User: The target is a DUF6457 domain-containing protein from Actinomycetota, or possibly one domain of it.

Target sequence: MDNWIDELARSLGEVPLTSAEMSRLLDAAGDVAHRVERKMTPLSTFVIGCAVGRTLAGGVERTEALNDALGRLEALLPPATPDNT

The starting binder is an antibody Fv: VH: DVQLQESGPSLVKPSQTLSLTCSVTGDSISNDLWSWIRKFPGNRLEYMGYVHSEENLYYNPSLKSRISITRDTSKNQYYLDLNSVTTEDTATYYCANYLGNYWGQGTLVTVSA VL: DIVLTQSPATLSVTPGNSVSLSCRASQSVRFRLHWYQQKSHESPRLLIKYVDQLASGIPSRFSGSGSGTDFTLSINSVETEDFGMYFCQQKYGGSVTFGGGTKLEIK

In silico complex, binder last:
Amino acid sequence: MDNWIDELARSLGEVPLTSAEMSRLLDAAGDVAHRVERKMTPLSTFVIGCAVGRTLAGGVERTEALNDALGRLEALLPPATPDNT
Amino acid sequence: DVQLQESGPSLVKPSQTLSLTCSVTGDSISNDLWSWIRKFPGNRLEYMGYVHSEENLYYNPSLKSRISITRDTSKNQYYLDLNSVTTEDTATYYCANYLGNYWGQGTLVTVSA
Amino acid sequence: DIVLTQSPATLSVTPGNSVSLSCRASQSVRFRLHWYQQKSHESPRLLIKYVDQLASGIPSRFSGSGSGTDFTLSINSVETEDFGMYFCQQKYGGSVTFGGGTKLEIK
């Protein structure tokens, strides 16, 4: 309750993120930043949020909807290429 | 509701190309990612790959030199082409969406002379 | 390549008893571990996604647990319709692989 992201969620009428949701979102954001481009991270999370919101209207629990959307994001990521060390 | 149906030959000769079609009804194939999976005799499953677009696809490294997965949005179909088959490619072939909540019924393809 | 090792290869159980099936990954797959059931002459059926989330229509006697590299599918009070093959699947790091499977059969 006492962190900025929880305060934002409540001000928007949303239930604050659970620890699992937060961890999984941050994990996906890292993948986008590393394998695509850092600027794409907030754009990707917005698109994910839109998809989750649509799925919730169908009765799916939020964490499940989020995991399904992140699974589709994972499939679209370019291969990791961590050379040039 | 989304339904998937495999079609194609049940018998293919060694060295030929195995070509299968998955027909999708109930949704546009442009709205998901689409997979091919096969089950060998002895109940081992192998994930073959998926397609989203020409620039976004995945092939199992063990098949990468022989496999092509493509789609035709106007027919709402996607395809498997597996080149240079051998008897070891005998399996039941399934189409499915990427998240695995929709599957076809499967089609047995036998590779023999 | 991420290898998923399932054990045991075969489990014989009397209906009504509970069982646990193991899946071990050769490296961490984080939470991207799923479970499928396949009965004779049927297509695979998604049971559990993301370690512990029951797929739509799956009875609550199925549950999943684990993290990182070690995962478990539990069936509380096995019913006769539960016999068949069980596969774990990972979708991490741009690859997708299945485990070798566990056959659940009547004792």
């Amino acid at each position: 309750m006492d962190n900025w992201i929880d305060e934002l969620a409540r001000s928007l009428g949303e239930v604050p993120l659970t620890s699992a949701e937060m961890s999984r979102l941050l994990d996906a954001a890292g993948d986008v930043a590393h394998r695509v481009e850092r600027k794409m991270t907030p754009l990707s999370t917005f698109v994910i949020g839109c998809a989750v919101g649509r799925t919730l209207a169908g009765g799916v629990e939020r964490t499940e909807a989020l995991n399904d959307a992140l699974g589709r994001l994972e499939a679209l990521l370019p291969p990791a290429t961590p050379d040039n060390t | 509701d989304v339904q998937l149906q495999e079609s194609g030959p049940s018998l293919v000769k060694p060295s030929q190309t195995l070509s299968l079609t998955c027909s999708v009804t109930g949704d546009s194939i442009s709205n998901d990612l689409w997979s091919w999976i096969r089950k060998f005799p002895g109940n081992r499953l192998e994930y073959m790959g998926y397609v989203h677009s020409e620039e976004n696809l995945y092939y199992n490294p063990s098949l990468k030199s022989r496999i092509s997965i493509t789609r035709d949005t106007s027919k709402n179909q996607y395809y498997l082409d597996l080149n240079s088959v051998t008897t070891e490619d005998t399996a039941t072939y399934y189409c499915a969406n990427y998240l695995g909540n929709y599957w076809g019924q499967g089609t047995l393809v036998t590779v023999s002379a | 390549d991420i290898v998923l090792t399932q054990s045991p290869a075969t489990l014989s159980v009397t209906p009504g008893n509970s069982v646990s099936l193991s899946c071990r990954a050769s490296q961490s797959v984080r939470f991207r571990l799923h479970w499928y059931q396949q009965k004779s002459h049927e297509s695979p059926r998604l049971l559990i996604k993301y370690v512990d989330q029951l797929a739509s229509g799956i009875p609550s006697r199925f549950s999943g647990s684990g993290s990182g590299t070690d995962f478990t599918l539990s069936i509380n009070s096995v019913e006769t319709e539960d016999f068949g093959m069980y596969f774990c699947q990972q979708k991490y790091g741009g690859s997708v692989t299945f485990g070798g499977g566990t056959k659940l059969e009547i004792k």

Which part of the target is the site?

Model: It is mostly helical, taking in target residues from R24 to R35 and from T63 to L76, plus the loop from L77 to A80. All structures and binding effects here are inferred by computation, not observed. Binder residues are labelled heavy or light, and numbering runs sequentially along each chain rather than by an antibody scheme. Each mutant is compared with the baseline, the best design so far.

User: What happens with heavy Y98W in CDR-H3 and light G93M in CDR-L3?

Model: The starting design has no reliable pose, so neither original residue has contacts that can be assigned. Predicted binding is weaker. The mutant, with two larger hydrophobic side chains, also lacks a dependable pose, leaving the cause unclear.

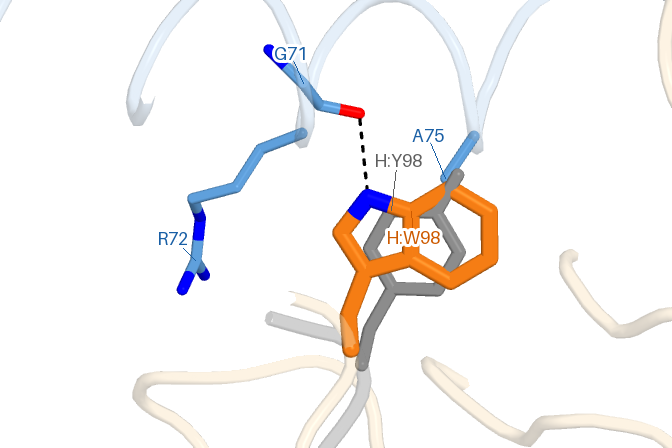
Heavy Y98W is shown near target G71, R72 and A75, with the old side chain gray, the new one orange and target residues blue. Dashes in these pictures mark polar contacts in a single prediction; the description keeps to bonds found in a majority of the models.

User: What about light Q53R, in CDR-L2?

Model: The glutamine has no known partner at this point. With arginine, predicted binding weakens. The placement stays uncertain, so there is no telling what the added positive charge meets.

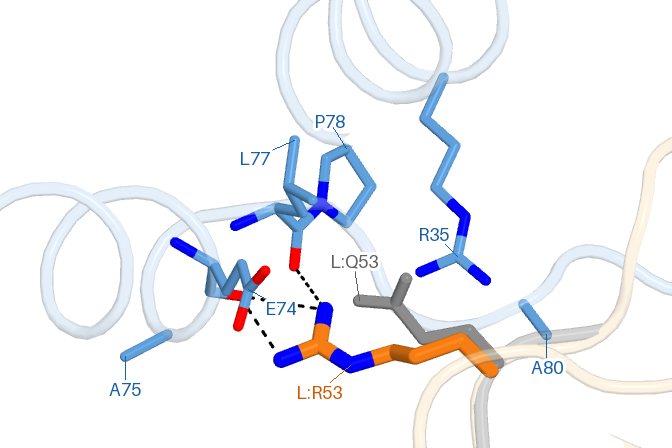
Light Q53R is shown with target R35, E74, A75 and L77, the old binder laid onto the new pose.

User: Suppose heavy L99F in CDR-H3 is paired with light Y50R in CDR-L2.

Model: Neither the leucine nor the tyrosine has established contacts. This pair gives weaker predicted binding. One loop gains a ring and the other trades a ring for a charge, but no trustworthy pose shows which matters.

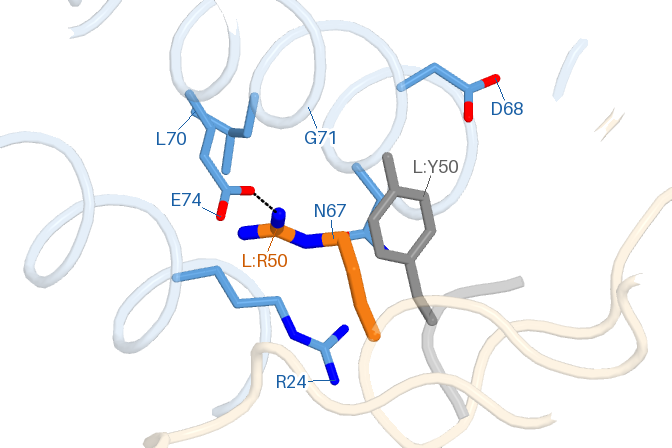
Light Y50R is shown near target N67, D68, G71 and E74.

User: And heavy Y50V in CDR-H2 together with heavy Y98H?

Model: What these two tyrosines touch is unknown in this baseline. Binding is computed to be weaker, and the pose remains unresolved. Both replacements are smaller, so lost aromatic surface is a possible cause, though only a guess.

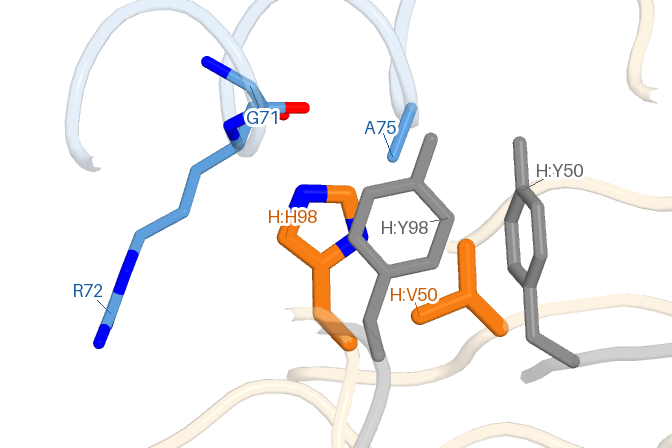
Heavy Y98H and heavy Y50V are shown with target G71, R72 and A75.

User: How does light L54S fare?

Model: This CDR-L2 leucine has no identifiable target contact. Predicted binding is about the same, so the baseline stays. The serine version has no firm pose either, and the position seems to matter little at this stage.

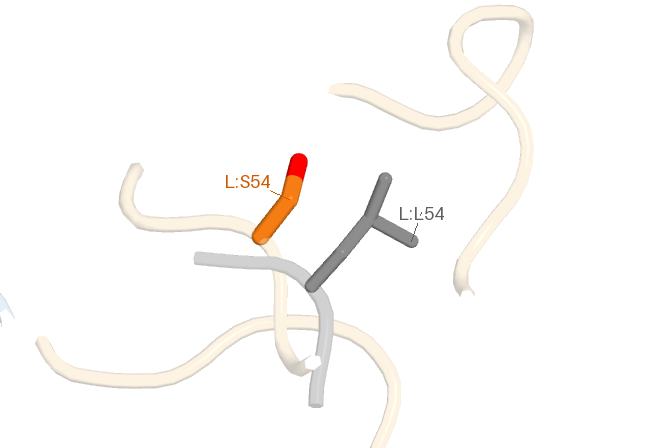
Light L54S is shown, with no target residue close enough to draw.

User: What comes of heavy L99Y with light Y92S in CDR-L3?

Model: Both original residues lack assignable contacts. The prediction is for weaker binding, and the complex is still too uncertain to explain it. Both mutants with a ring at heavy 99 lose ground, but each carries another edit that could be responsible.

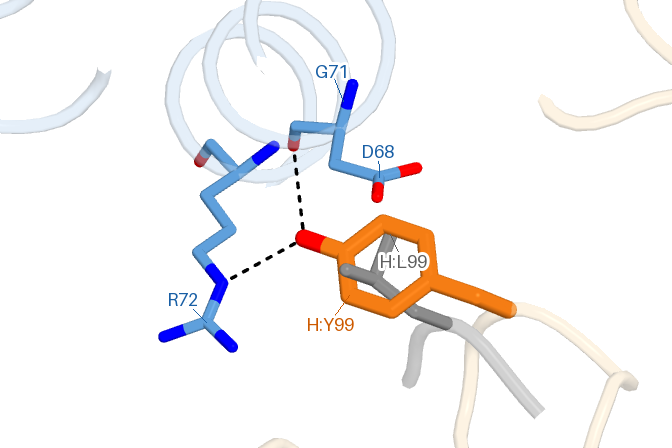
Heavy L99Y is shown near target D68, G71 and R72.

User: What does light G94F do in CDR-L3?

Model: The glycine has no side chain and no known contact. Phenylalanine makes predicted binding weaker. No convincing pose emerges, so the structure offers no reason, beyond suggesting that hydrophobic bulk alone does not help here.

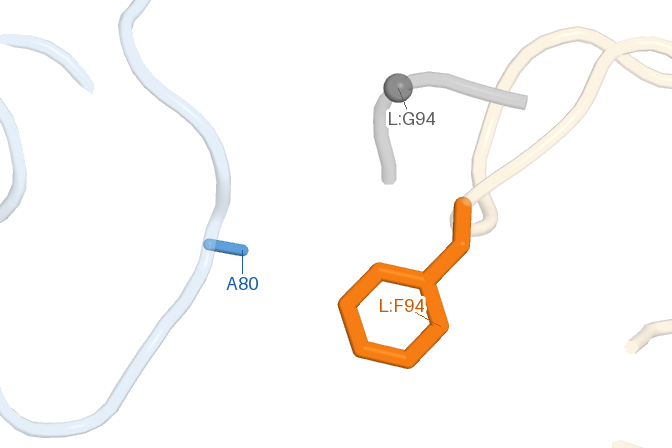
Light G94F is shown with target A80, the old binder laid onto the new pose.

User: And light G94N?

Model: It replaces the same glycine, still without a known partner. Predicted binding is stronger, and this mutant becomes the baseline. There is now a credible pose, in which light N94 hydrogen-bonds to target R35 and to the backbone of target L77. A small amide can pair with these polar groups as the side chains of glycine and phenylalanine cannot, which probably helps anchor the loop.

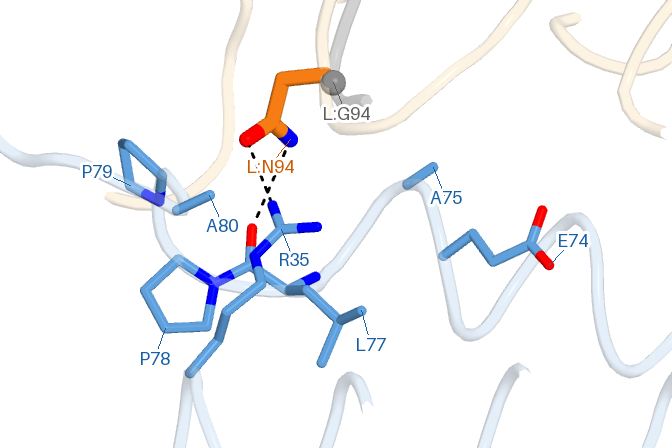
Light G94N is shown with target R35, E74 and L77 through A80.

User: What about light K49I combined with light G93F?

Model: Light K49, a framework residue, forms salt bridges with target E64 and D68, while light G93 only grazes target R35 and E74. Predicted binding is far weaker, and the pose becomes unreliable. Isoleucine cannot pair with the two acids, and phenylalanine may crowd a polar spot. Either could account for the loss.

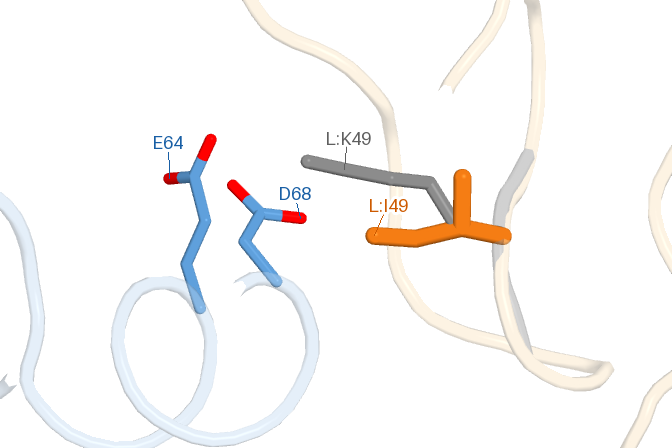
Light K49I is shown with target E64 and D68, the mutant laid onto the baseline's pose.

User: How about light Q53T with light N94G?

Model: Light Q53 rests against target E64 and hydrogen-bonds to target N67, and light N94 has its bonds to target R35 and L77. The computed result is weaker binding, with no dependable pose. Restoring glycine undoes the earlier gain, which may be explanation enough. The shorter threonine might also fall short of target N67, but its effect is not isolated.

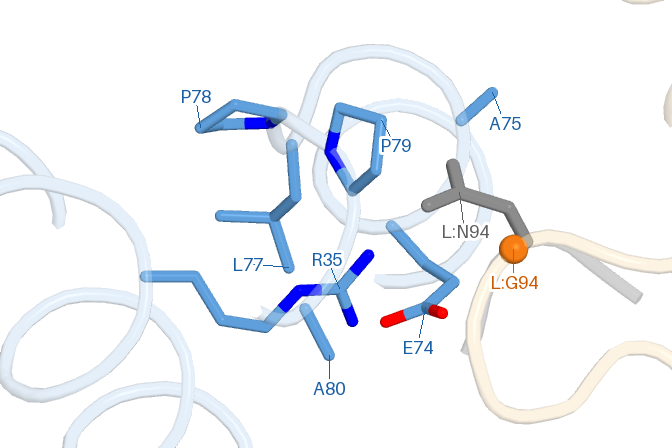
Light N94G is shown with target R35, E74 and L77 through A80.

User: What happens with light R32F in CDR-L1 and light G93N?

Model: Light R32 forms salt bridges with target D27, D31 and E74, and also lies against E74. Light G93 just brushes target R35 and E74. Binding is predicted to be far stronger, and both edits enter the baseline.

Light F32 now packs against target G71 and E74, and light N93 makes a backbone hydrogen bond to E74. Nearby, light F31 settles onto target L70, and light Y50 onto target D68 and G71. Light Y50 loses its hydrogen bond to the G71 backbone, light R30 its salt bridge to target D27, and heavy Y50 its packing on target A75.

A glycine leaves a helix surface open for a flat ring, so closer packing around target G71 plausibly outweighs the lost charge pairs. Neither edit can be credited alone.

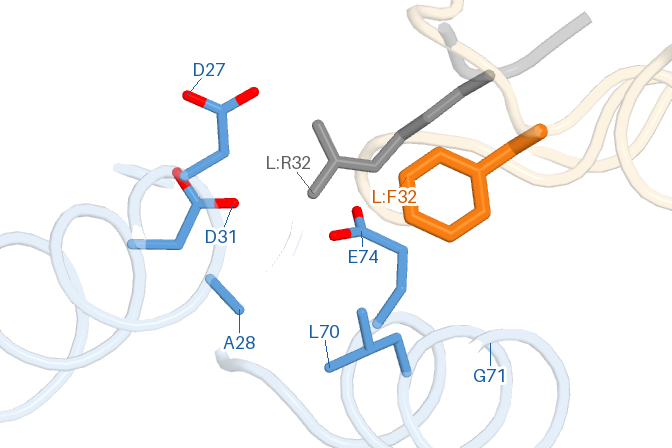
Light R32F is shown with target D27, D31, L70, G71 and E74.

User: What is the effect of light K91A?

Model: This CDR-L3 lysine makes only glancing contact with target E74. Alanine gives stronger predicted binding and is kept. It too scarcely reaches E74, so the contacts do not explain the gain. Perhaps the loop sits more easily without a long charged side chain that makes no salt bridge to the target.

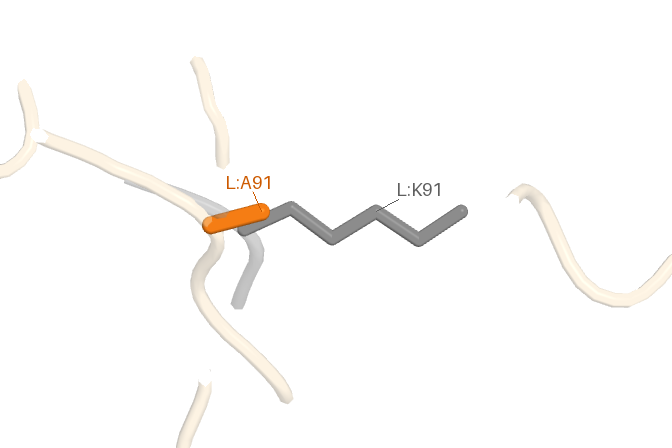
Light K91A is shown, with no target residue near enough to include.

User: And light R30N in CDR-L1 along with light K49R?

Model: Light R30 lies against target D27, hydrogen-bonds to its backbone and forms a salt bridge with target D31. Light K49 packs on target E64 and pairs with both E64 and D68. Here predicted binding turns far weaker, so the baseline is unchanged.

Light N30 hardly reaches D27 or D31, and light R49 keeps only the bridge to D68. Light Y92 gains a hydrogen bond to D31, apparently too little to compensate. The likely cost is lost charge pairing at two acidic patches, in unknown shares. In this model, arginine does not reproduce lysine's contacts despite carrying the same charge.

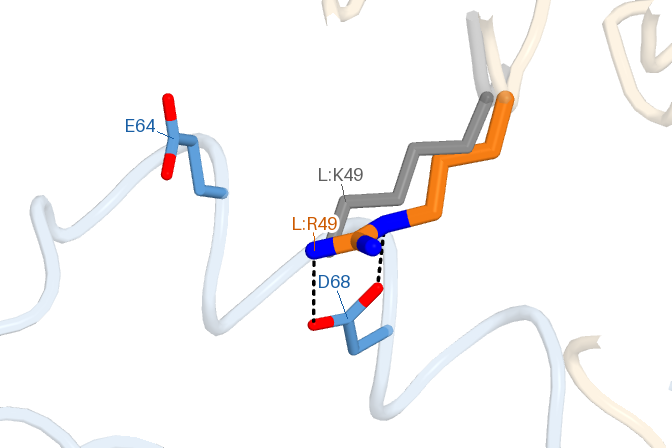
Light K49R is shown with target E64 and D68.

User: What about heavy N101I in CDR-H3 with light Y92F?

Model: Heavy N101 has no persistent target contact, and light Y92 packs against target E74. Predicted binding grows stronger, and both edits are carried forward. Heavy I101 also makes no lasting contact, and light F92 keeps the packing on E74. The tyrosine hydroxyl seems dispensable, but these unchanged contacts reveal neither why the pair helps nor which edit does.

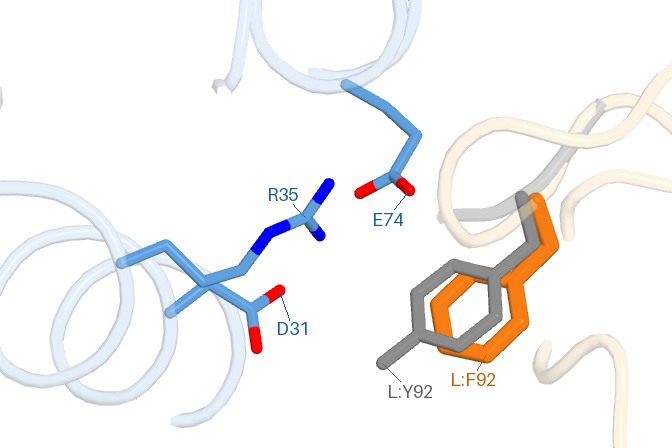
Light Y92F is shown with target D31, R35 and E74.

User: How do light R30Y and light F31S fare together?

Model: Light R30 packs on target D27 and forms a salt bridge with target D31. Light F31 lies across target R24, N67 and L70. The pair makes predicted binding far weaker, and no reliable pose remains. Tyrosine lacks the charge and serine lacks the ring, so CDR-L1 probably loses two holds at once, though their separate costs are unknown.

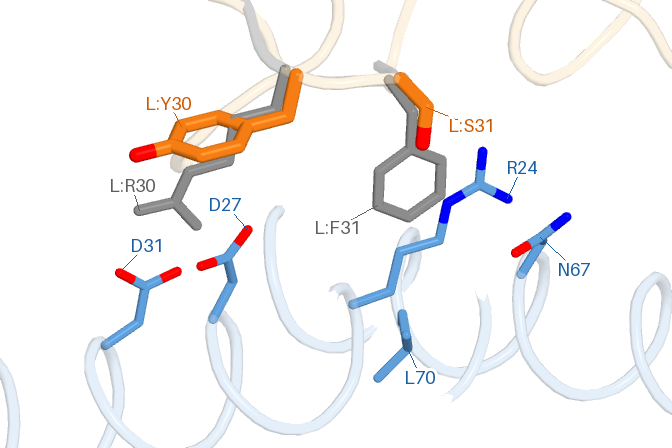
Light F31S and light R30Y are shown with target R24, D27, D31, N67 and L70, the mutant laid onto the baseline's pose.

User: Which design is best overall?

Model: It is the baseline carrying heavy N101I and light R32F, K91A, Y92F, G93N and G94N. Its predicted binding is far stronger than the starting design's, and its interface is modelled with confidence.

Its sequence: VH: DVQLQESGPSLVKPSQTLSLTCSVTGDSISNDLWSWIRKFPGNRLEYMGYVHSEENLYYNPSLKSRISITRDTSKNQYYLDLNSVTTEDTATYYCANYLGIYWGQGTLVTVSA VL: DIVLTQSPATLSVTPGNSVSLSCRASQSVRFFLHWYQQKSHESPRLLIKYVDQLASGIPSRFSGSGSGTDFTLSINSVETEDFGMYFCQQAFNNSVTFGGGTKLEIK

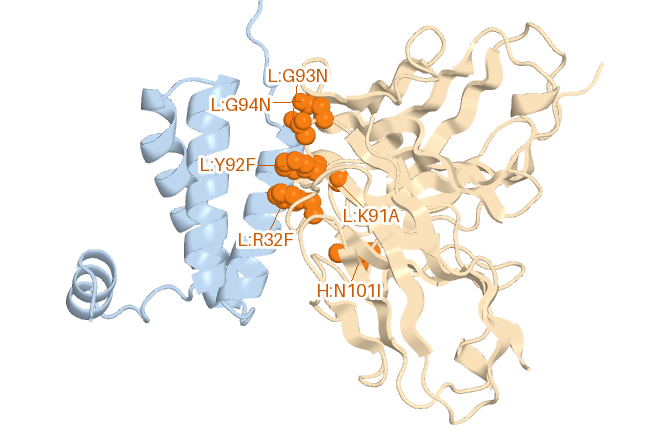
The whole final complex is shown, with the target pale blue, the binder pale orange and side chains that differ from the start as orange spheres.

User: What does this target want from a binder?

Model: The predictions favor aromatic packing along the helix around target G71, flanked by polar anchors, mostly from the light chain. Light F31 covers target R24, N67 and L70, light F32 covers G71 and E74, light Y50 covers N67, D68 and G71, and light F92 rests on E74.

For anchors, they favor arginine at light 30 for target D31, lysine at light 49 for target E64 and D68, and glutamine at light 53 for target N67. In CDR-L3, light N93 bonds through its backbone to target E74, while light N94 bonds to target R35 and L77 and packs on P79. Light 91 does better as alanine than as lysine.

The heavy chain holds the helix's far end. Heavy D32 forms a salt bridge with target R72, and heavy L33 packs against that arginine. Heavy Y50 and Y98 lie on target A75, with Y50 also bonding to its backbone, and heavy H52 and N56 meet target L76.

The predictions argue against phenylalanine or glycine at light 94. Less certainly, since those edits come in pairs, they disfavor replacing light R30, F31 or K49, or putting a large hydrophobic side chain at light 93. Not every acid needs a positive partner: beside target G71 and E74, the favored design has a ring where an arginine once made salt bridges.